# Nanobody changes at the surface of a CbiX/SirB domain protein

The nanobody covers a helix, a neighbouring strand and nearby loops on its target, a CbiX/SirB N-terminal domain-containing protein from Gammaproteobacteria. This surface offers a nonpolar patch, exposed backbone groups and a rim of charged side chains.

Target sequence: MKSLVIVAHGSRRQASNEEVKVLAAKVEQHLPSGFSGVKVAFLELASPSIEATIDACYEEGASEVVVLPYFLSEGTHVAKDVPSEVGKAMDKWPDKKIDIVPHIGSLDSMIDLILSVCTTAD

Starting nanobody: QVQLQESGGGLVQAGGSLRLSCAASRSISWLLYTNWYRQPPGMQRELVATITYNDRTEYADSVKGRFTISRDRARNTVYLQMNSLKPEDTGVYYCNAERYESKGGKEYNYWGQGTQVTVSS

Backbone model:
């Protein structure tokens, strides 16, 4: 079973961190076959950390973790810091599988999401 | 710890194709870069191709358009498809994976043992 980890930057503004957690809870309600849960991790300024979150996934019995960087663009955090933080967990879990997928801002579905603003009808 | 093993080298005539494989002992899609290097006879090892953890690719000018790096995440394997091979492509090809740790600035490199590619005219 796979776990999804949504990685946000983190903020001193707690409301920002809670917004990501609310999103994750909604995503969890629609998970496809093969996924058992969604967790949120923060790169900085908030808990839990990326390392602690991945540890929790494996401790709860996940065989694989999928990491989604919740960033609009590829800055230094996406390019280097997220894989660096993931590595800390993977040192402890040599037999577990992990994938870091492209950041959310780079997904083809982002095109459709943006265009939906242009066609929001009711 | 990551162990890398190359395969797929051999003797091929100019204009031919080979596909190299780099099998990893564990999941490596979280490592910053996975690279192919080559060492021509009597020369220094040189970077040939790079793939990032998020599938961005870069190539040395001498191989652009002829070589393609790719990965199979399920099999923990990175490939180098080599087309239109030239005698100048002769050398030992090494798989290399790079890990970067932001705190402390630590860099780790993992190397395979290499596989021989010989391109005859």
């Amino acid at each position: 079973m796979k776990s999804l980890v949504i990685v946000a930057h983190g903020s001193r503004r707690q409301a920002s961190n809670e917004e990501v957690k609310v999103l994750a809870a909604k995503v969890e309600q629609h998970l496809p076959s093969g996924f058992s849960g969604v967790k949120v991790a923060f790169l900085e300024l908030a808990s839990p950390s990326i390392e602690a979150t991945i540890d929790a996934c494996y401790e709860e019995g996940a065989s694989e973790v999928v990491v989604l960087p919740y960033f609009l663009s590829e800055g230094t955090h996406v390019a280097k810091d997220v894989p660096s933080e993931v590595g800390k967990a993977m040192d402890k879990w040599p037999d577990k599988k992990i994938d870091i997928v492209p950041h959310i801002g780079s997904l083809d579905s982002m095109i459709d999401l943006i265009l939906s603003v242009c066609t929001t009808a009711d | 710890q990551v162990q890398l093993q190359e395969s797929g080298g051999g003797l091929v005539q100019a204009g031919g194709s080979l596909r190299l494989s780099c099998a990893a002992s564990r999941s490596i899609s979280w490592l910053l870069y996975t690279n192919w290097y080559r060492q021509p006879p009597g020369m220094q090892r040189e970077l040939v191709a790079t793939i990032t953890y998020n599938d961005r690719t870069e190539y040395a000018d001498s191989v652009k358009g002829r070589f393609t790096i790719s990965r199979d995440r399920a099999r923990n394997t990175v490939y180098l498809q080599m087309n239109s091979l030239k005698p100048e492509d002769t050398g030992v090809y090494y798989c290399n994976a790079e890990r970067y740790e932001s705190k402390g600035g630590k860099e780790y490199n993992y190397w395979g043992q290499g596989t021989q590619v010989t391109v005859s005219s």

All structures, and the effect of every change, are computed rather than measured. Residues are numbered sequentially along each chain, not by an antibody scheme. Each round alters the parent sequence, meaning the best nanobody so far, and is compared with it.

## CDR2 and CDR3 at the charged rim

The first round puts tyrosine in place of Arg56 in CDR2, and predicted binding is about the same. The arginine forms a salt bridge with target Glu74, whereas the tyrosine only grazes target His103 and Ser106. The bridge therefore seems to contribute little, and the starting design remains the parent sequence.

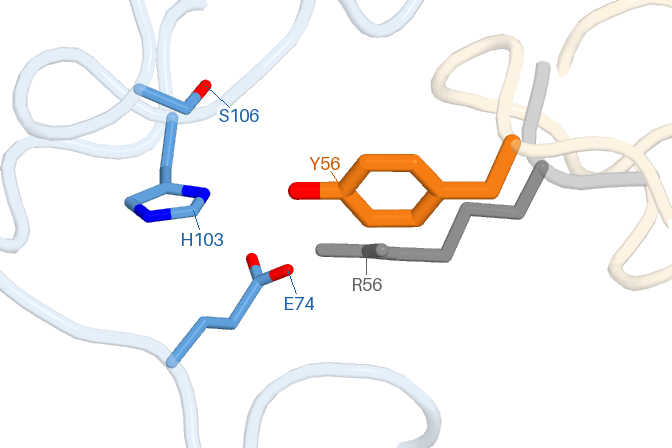
Tyrosine (orange) in place of Arg56 (gray), with target Glu74, His103 and Ser106 in blue. Each close-up shows one of several predicted models, with close polar atoms joined by dashes; the text goes by what most predictions agree on, which may be fewer bonds.

In CDR3, arginine in place of Ser102 and aspartate in place of Lys103 are together predicted to stabilize the complex. Where the serine hydrogen-bonds to target Asp81, the longer, positive arginine makes salt bridges with target Glu44, Asp81 and Glu85. Lys103 has no steady partner, but Asp103 pairs with target Lys88, despite lying near the like charge of target Glu85. Better charge matching plausibly explains the gain, and both changes are carried forward.

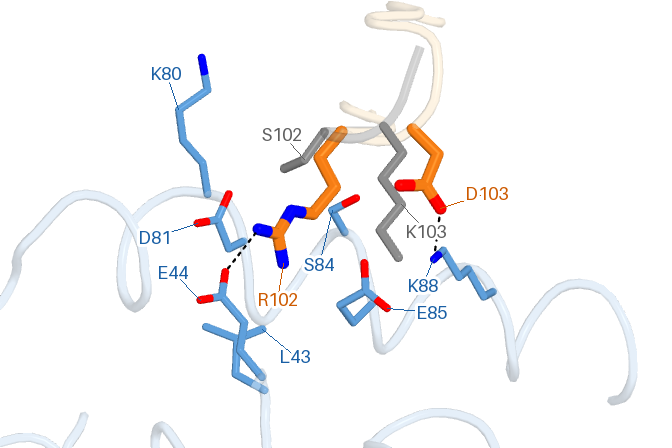
Arginine in place of Ser102 and aspartate in place of Lys103, with target Glu44, Asp81, Glu85 and Lys88.

## The target's strand and its surroundings

With arginine in place of Ser29 in CDR1 and asparagine in place of Arg99 in CDR3, predicted binding is much weaker. In the parent sequence, Ser29 hydrogen-bonds to target Asp99 and the backbone of target Ile98, while Arg99 bonds to the backbone of target Gly87 and pairs with target Asp91. The variant cannot be placed reliably on the target. Crowding at the strand or loss of the salt bridge could be responsible, and neither change is kept.

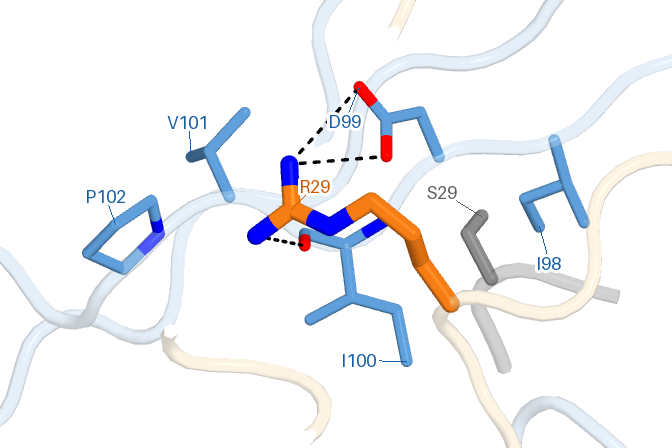
Arginine in place of Ser29, with target Ile98, Asp99 and Ile100.

Aspartate in place of Asn54 in CDR2, combined with threonine in place of Gly104 in CDR3, is favored by the calculation. Position 54 gives up a hydrogen bond to target Glu74 and rests against target Pro102, while position 104 has no lasting contact before or after. Elsewhere, binder Glu107 gains a salt bridge to target Lys80, and binder Ser27 loses its hold on the strand. The local contacts do not explain the gain, since Asp54 brings a negative charge close to target Glu74. Both changes enter the parent sequence.

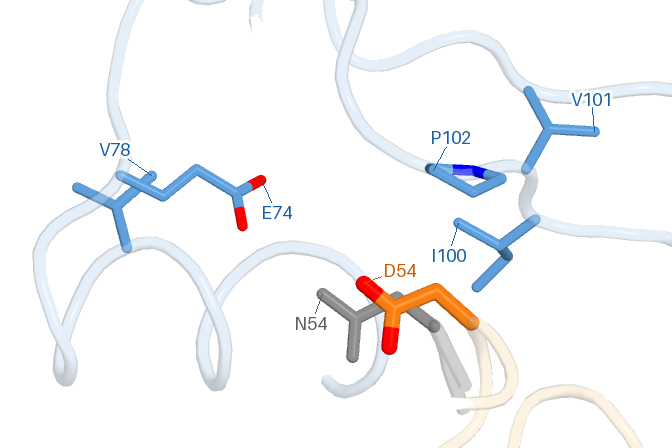
Aspartate in place of Asn54, with target Glu74 and Pro102.

The next round puts aspartate in place of Ser27 in CDR1, and predicted binding is stronger. The serine by now only brushes the target, whereas the aspartate lies against target Lys97 and hydrogen-bonds to the backbone of target Ile98. The binder's framework residues Arg73 and Asn76 also gain hydrogen bonds to that lysine. A short acidic side chain appears to suit this positive stretch of strand, and Asp27 is retained.

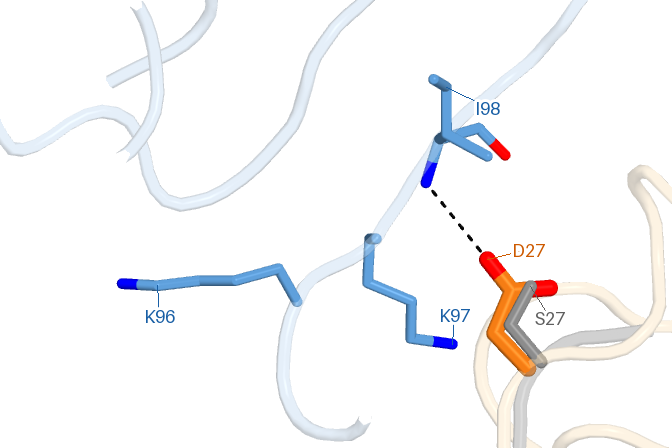
Aspartate in place of Ser27, with target Lys96, Lys97 and Ile98.

Glutamine in place of Asp27, together with isoleucine in place of Asp54, is predicted to destabilize the complex greatly. Gln27 hydrogen-bonds to the backbone of target Lys96 and Ile98 but no longer leans on target Lys97, which also loses its bonds to binder Arg73 and Asn76. Ile54 keeps the contact with target Pro102. A looser grip on the strand may contribute, although the two changes cannot be separated, and both aspartates stay.

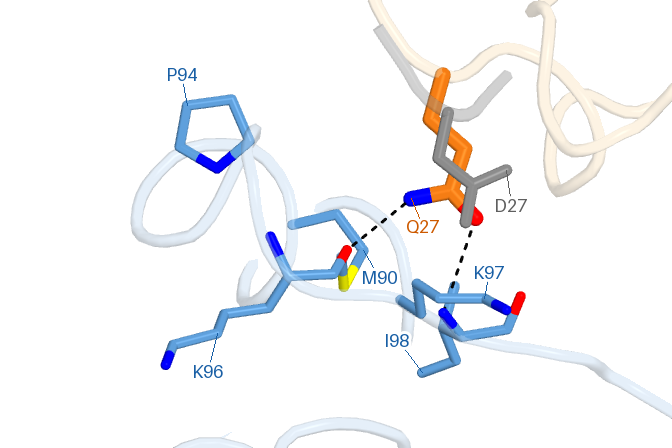
Glutamine in place of Asp27, with target Lys96, Lys97 and Ile98.

## Along the target's helix

A variant with lysine in place of Tyr53 in CDR2 and leucine in place of Tyr100 in CDR3 is expected to be a much weaker binder. Tyr53 normally covers target Ala79, Pro83 and Ile100 and hydrogen-bonds to the alanine's backbone, while Tyr100 lies along target Lys80. No dependable arrangement emerges for the variant, which is set aside. A charged lysine probably suits the nonpolar patch poorly, but losing either ring could matter.

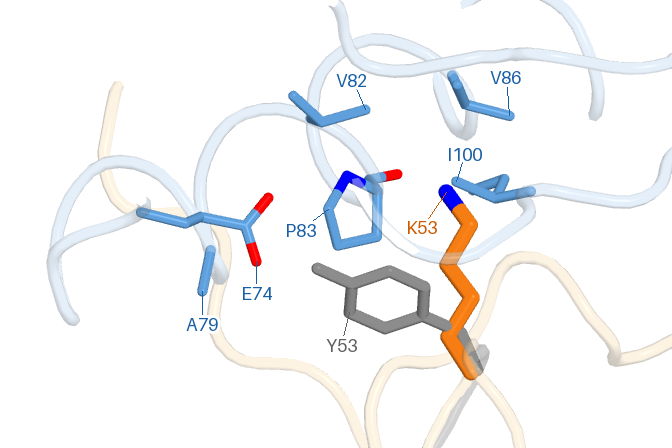
Lysine in place of Tyr53, overlaid on the parent's pose, with target Ala79, Pro83 and Ile100.

Proline in place of Tyr100, as a single change, is strongly disfavored by the calculation. Besides its contact with target Lys80, the tyrosine makes a backbone hydrogen bond to target Ser84. Proline lacks both an aromatic ring and a backbone NH, and it restricts the loop's shape. Any of these could be the cause, as the variant's placement is too uncertain to interpret. Tyr100 stays.

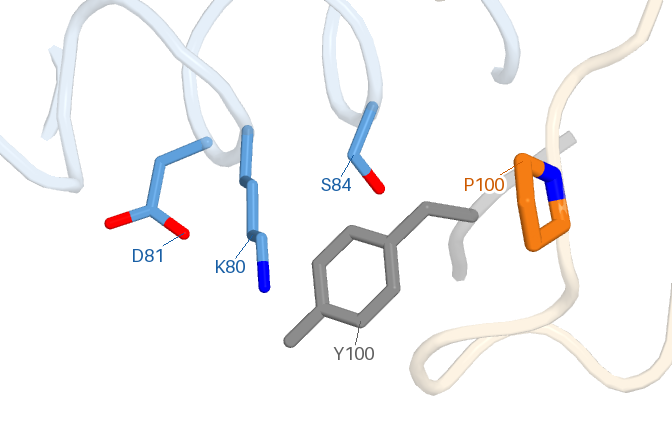
Proline in place of Tyr100, with target Lys80, Asp81 and Ser84.

Leucine in place of Arg99 makes predicted binding much weaker. The arginine's salt bridge with target Asp91 disappears, and the nonpolar leucine finds no stable partner. Binder Arg26 pairs with that aspartate instead, apparently without making up the loss. This isolated change suggests that position 99 needs a long, positive side chain, and the arginine is kept.

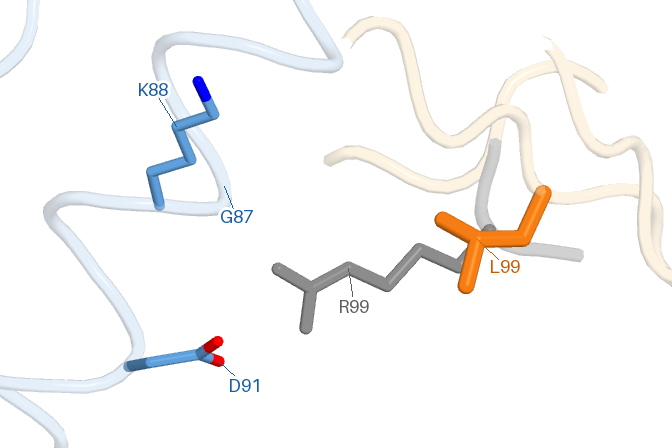
Leucine in place of Arg99, with target Gly87, Lys88 and Asp91.

The following round combines valine in place of Leu32 in CDR1 with glutamine in place of Arg99, a pair predicted to be very harmful. The contact at position 32 shifts from target Lys80 to target Pro83, and the neutral glutamine scarcely reaches target Asp91. This fits a need for the salt bridge, though the valine may share responsibility. The parent sequence is unchanged.

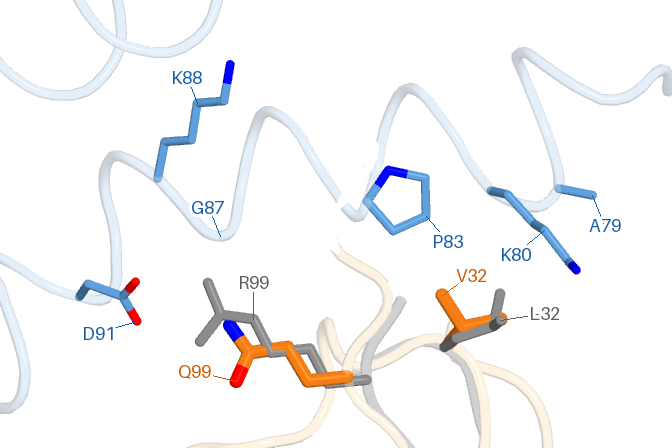
Valine in place of Leu32 and glutamine in place of Arg99, with target Lys80, Pro83 and Asp91.

With asparagine in place of Arg26 in CDR1 and serine in place of Asp103, predicted binding is weaker. Arg26 hydrogen-bonds to the backbone of target Met90 and rests on target Pro94, while the shorter asparagine only skims the proline. Ser103 loses the salt bridge to target Lys88. Either loss could account for the decline, and neither change is adopted.

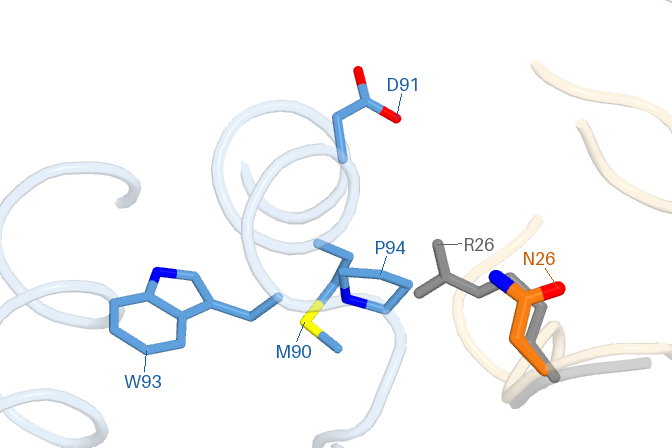
Asparagine in place of Arg26, with target Met90 and Pro94.

## The nonpolar patch and its acidic borders

Glutamate in place of Ser29, alongside glutamine in place of Asp54, is predicted to destabilize the complex severely. Position 29 trades its hydrogen bond to the backbone of target Ile98 for a probable repulsion from target Asp99, and binder Trp30 loses contact with that isoleucine. Gln54 leaves target Pro102 to touch target Glu74 and hydrogen-bond to target His103. Disruption along the strand is a plausible but unisolated cause, and the pair is dropped.

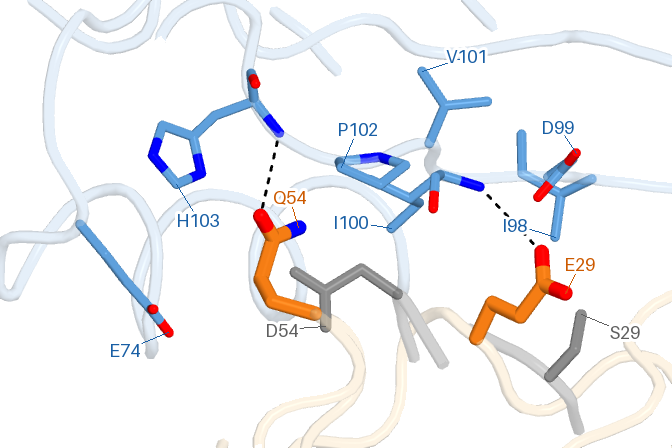
Glutamine in place of Asp54 and glutamate in place of Ser29, with target Glu74, Ile98, Asp99 and His103.

Tyrosine in place of Leu32 and arginine in place of Tyr53 give a design expected to be a far weaker binder. The original residues meet target Lys80 and the nonpolar patch, respectively, and the variant has no trustworthy modelled position. A positive charge again replaces the ring at position 53, though added bulk at position 32 may also interfere. The parent sequence stands.

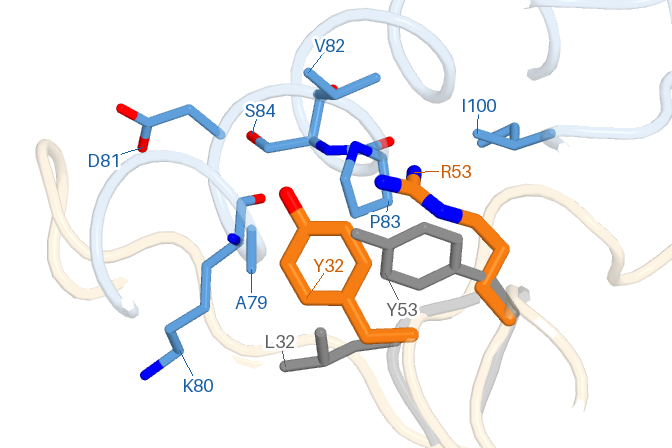
Arginine in place of Tyr53 and tyrosine in place of Leu32, overlaid on the parent's pose, with target Ala79, Lys80, Pro83 and Ile100.

Asparagine in place of Asp54 restores the starting residue and is predicted to be harmful. The hydrogen bond to target Glu74 returns, but binder Tyr53 no longer rests against target Ala79, and binder Glu107 loses its salt bridge to target Lys80. Because binder Thr104 remains, this round isolates a benefit of Asp54, which is kept. The aspartate may act indirectly, through how the loops settle on the helix.

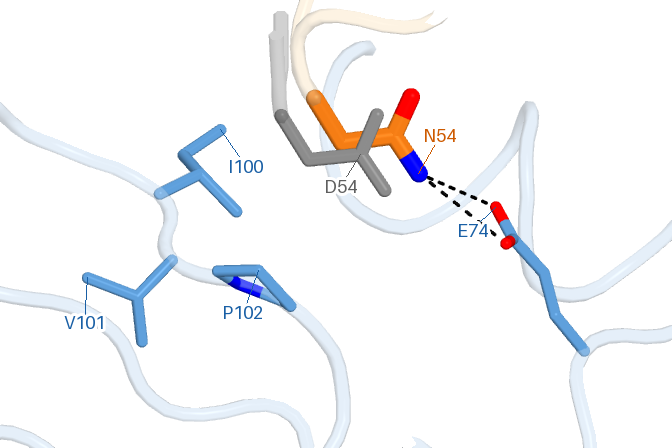
Asparagine in place of Asp54, with target Glu74 and Pro102.

Serine in place of Arg102 and lysine in place of Asp103, also the starting residues, leave predicted binding essentially unchanged. The salt bridges to target Glu44, Asp81, Glu85 and Lys88 vanish, while Ser102 hydrogen-bonds to target Asp81 and Ser84. The contacts do not explain why this costs so little. The changes adopted in between may have made the once helpful pair dispensable, but the parent sequence retains it.

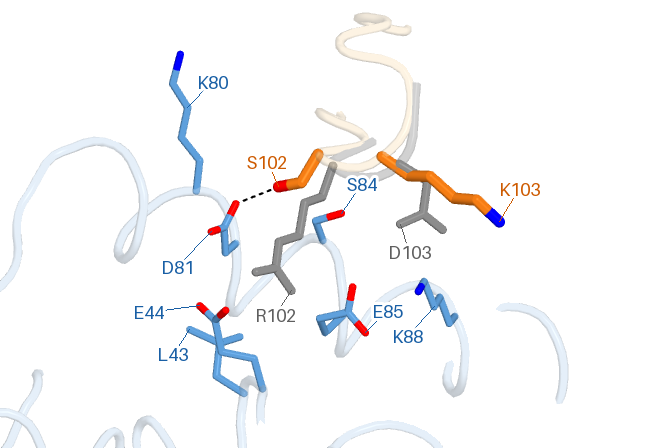
Serine in place of Arg102 and lysine in place of Asp103, with target Glu44, Asp81, Glu85 and Lys88.

## The whole interface

The best design carries Asp27, Asp54, Arg102, Asp103 and Thr104. Its predicted binding is much stronger than that of the starting nanobody, and its interface is modelled with confidence.

Final sequence: QVQLQESGGGLVQAGGSLRLSCAASRDISWLLYTNWYRQPPGMQRELVATITYDDRTEYADSVKGRFTISRDRARNTVYLQMNSLKPEDTGVYYCNAERYERDTGKEYNYWGQGTQVTVSS

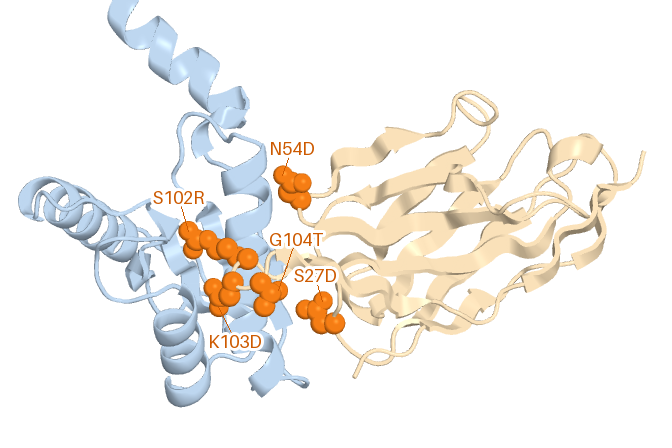
The final complex, with the target in pale blue, the binder in pale orange and side chains that differ from the start as orange spheres.

The predictions favor a binder that holds the strand and helix together. Single changes give the clearest support to short acidic side chains at binder positions 27 and 54, arginine at 99 to reach target Asp91, and tyrosine over proline at 100. Paired changes suggest, less firmly, keeping a long arginine at 26, a small serine at 29, leucine at 32 and an aromatic ring at 53. Binder Trp30 covers nonpolar target surface but is never varied.

The calculation disfavors neutral replacements for Arg99 and proline at 100, as well as the variants carrying a large charged residue at 29 or a positive one at 53. Salt bridges from binder positions 56, 102 and 103 appear optional or dependent on context, so an added charge pair does not by itself ensure stronger predicted binding.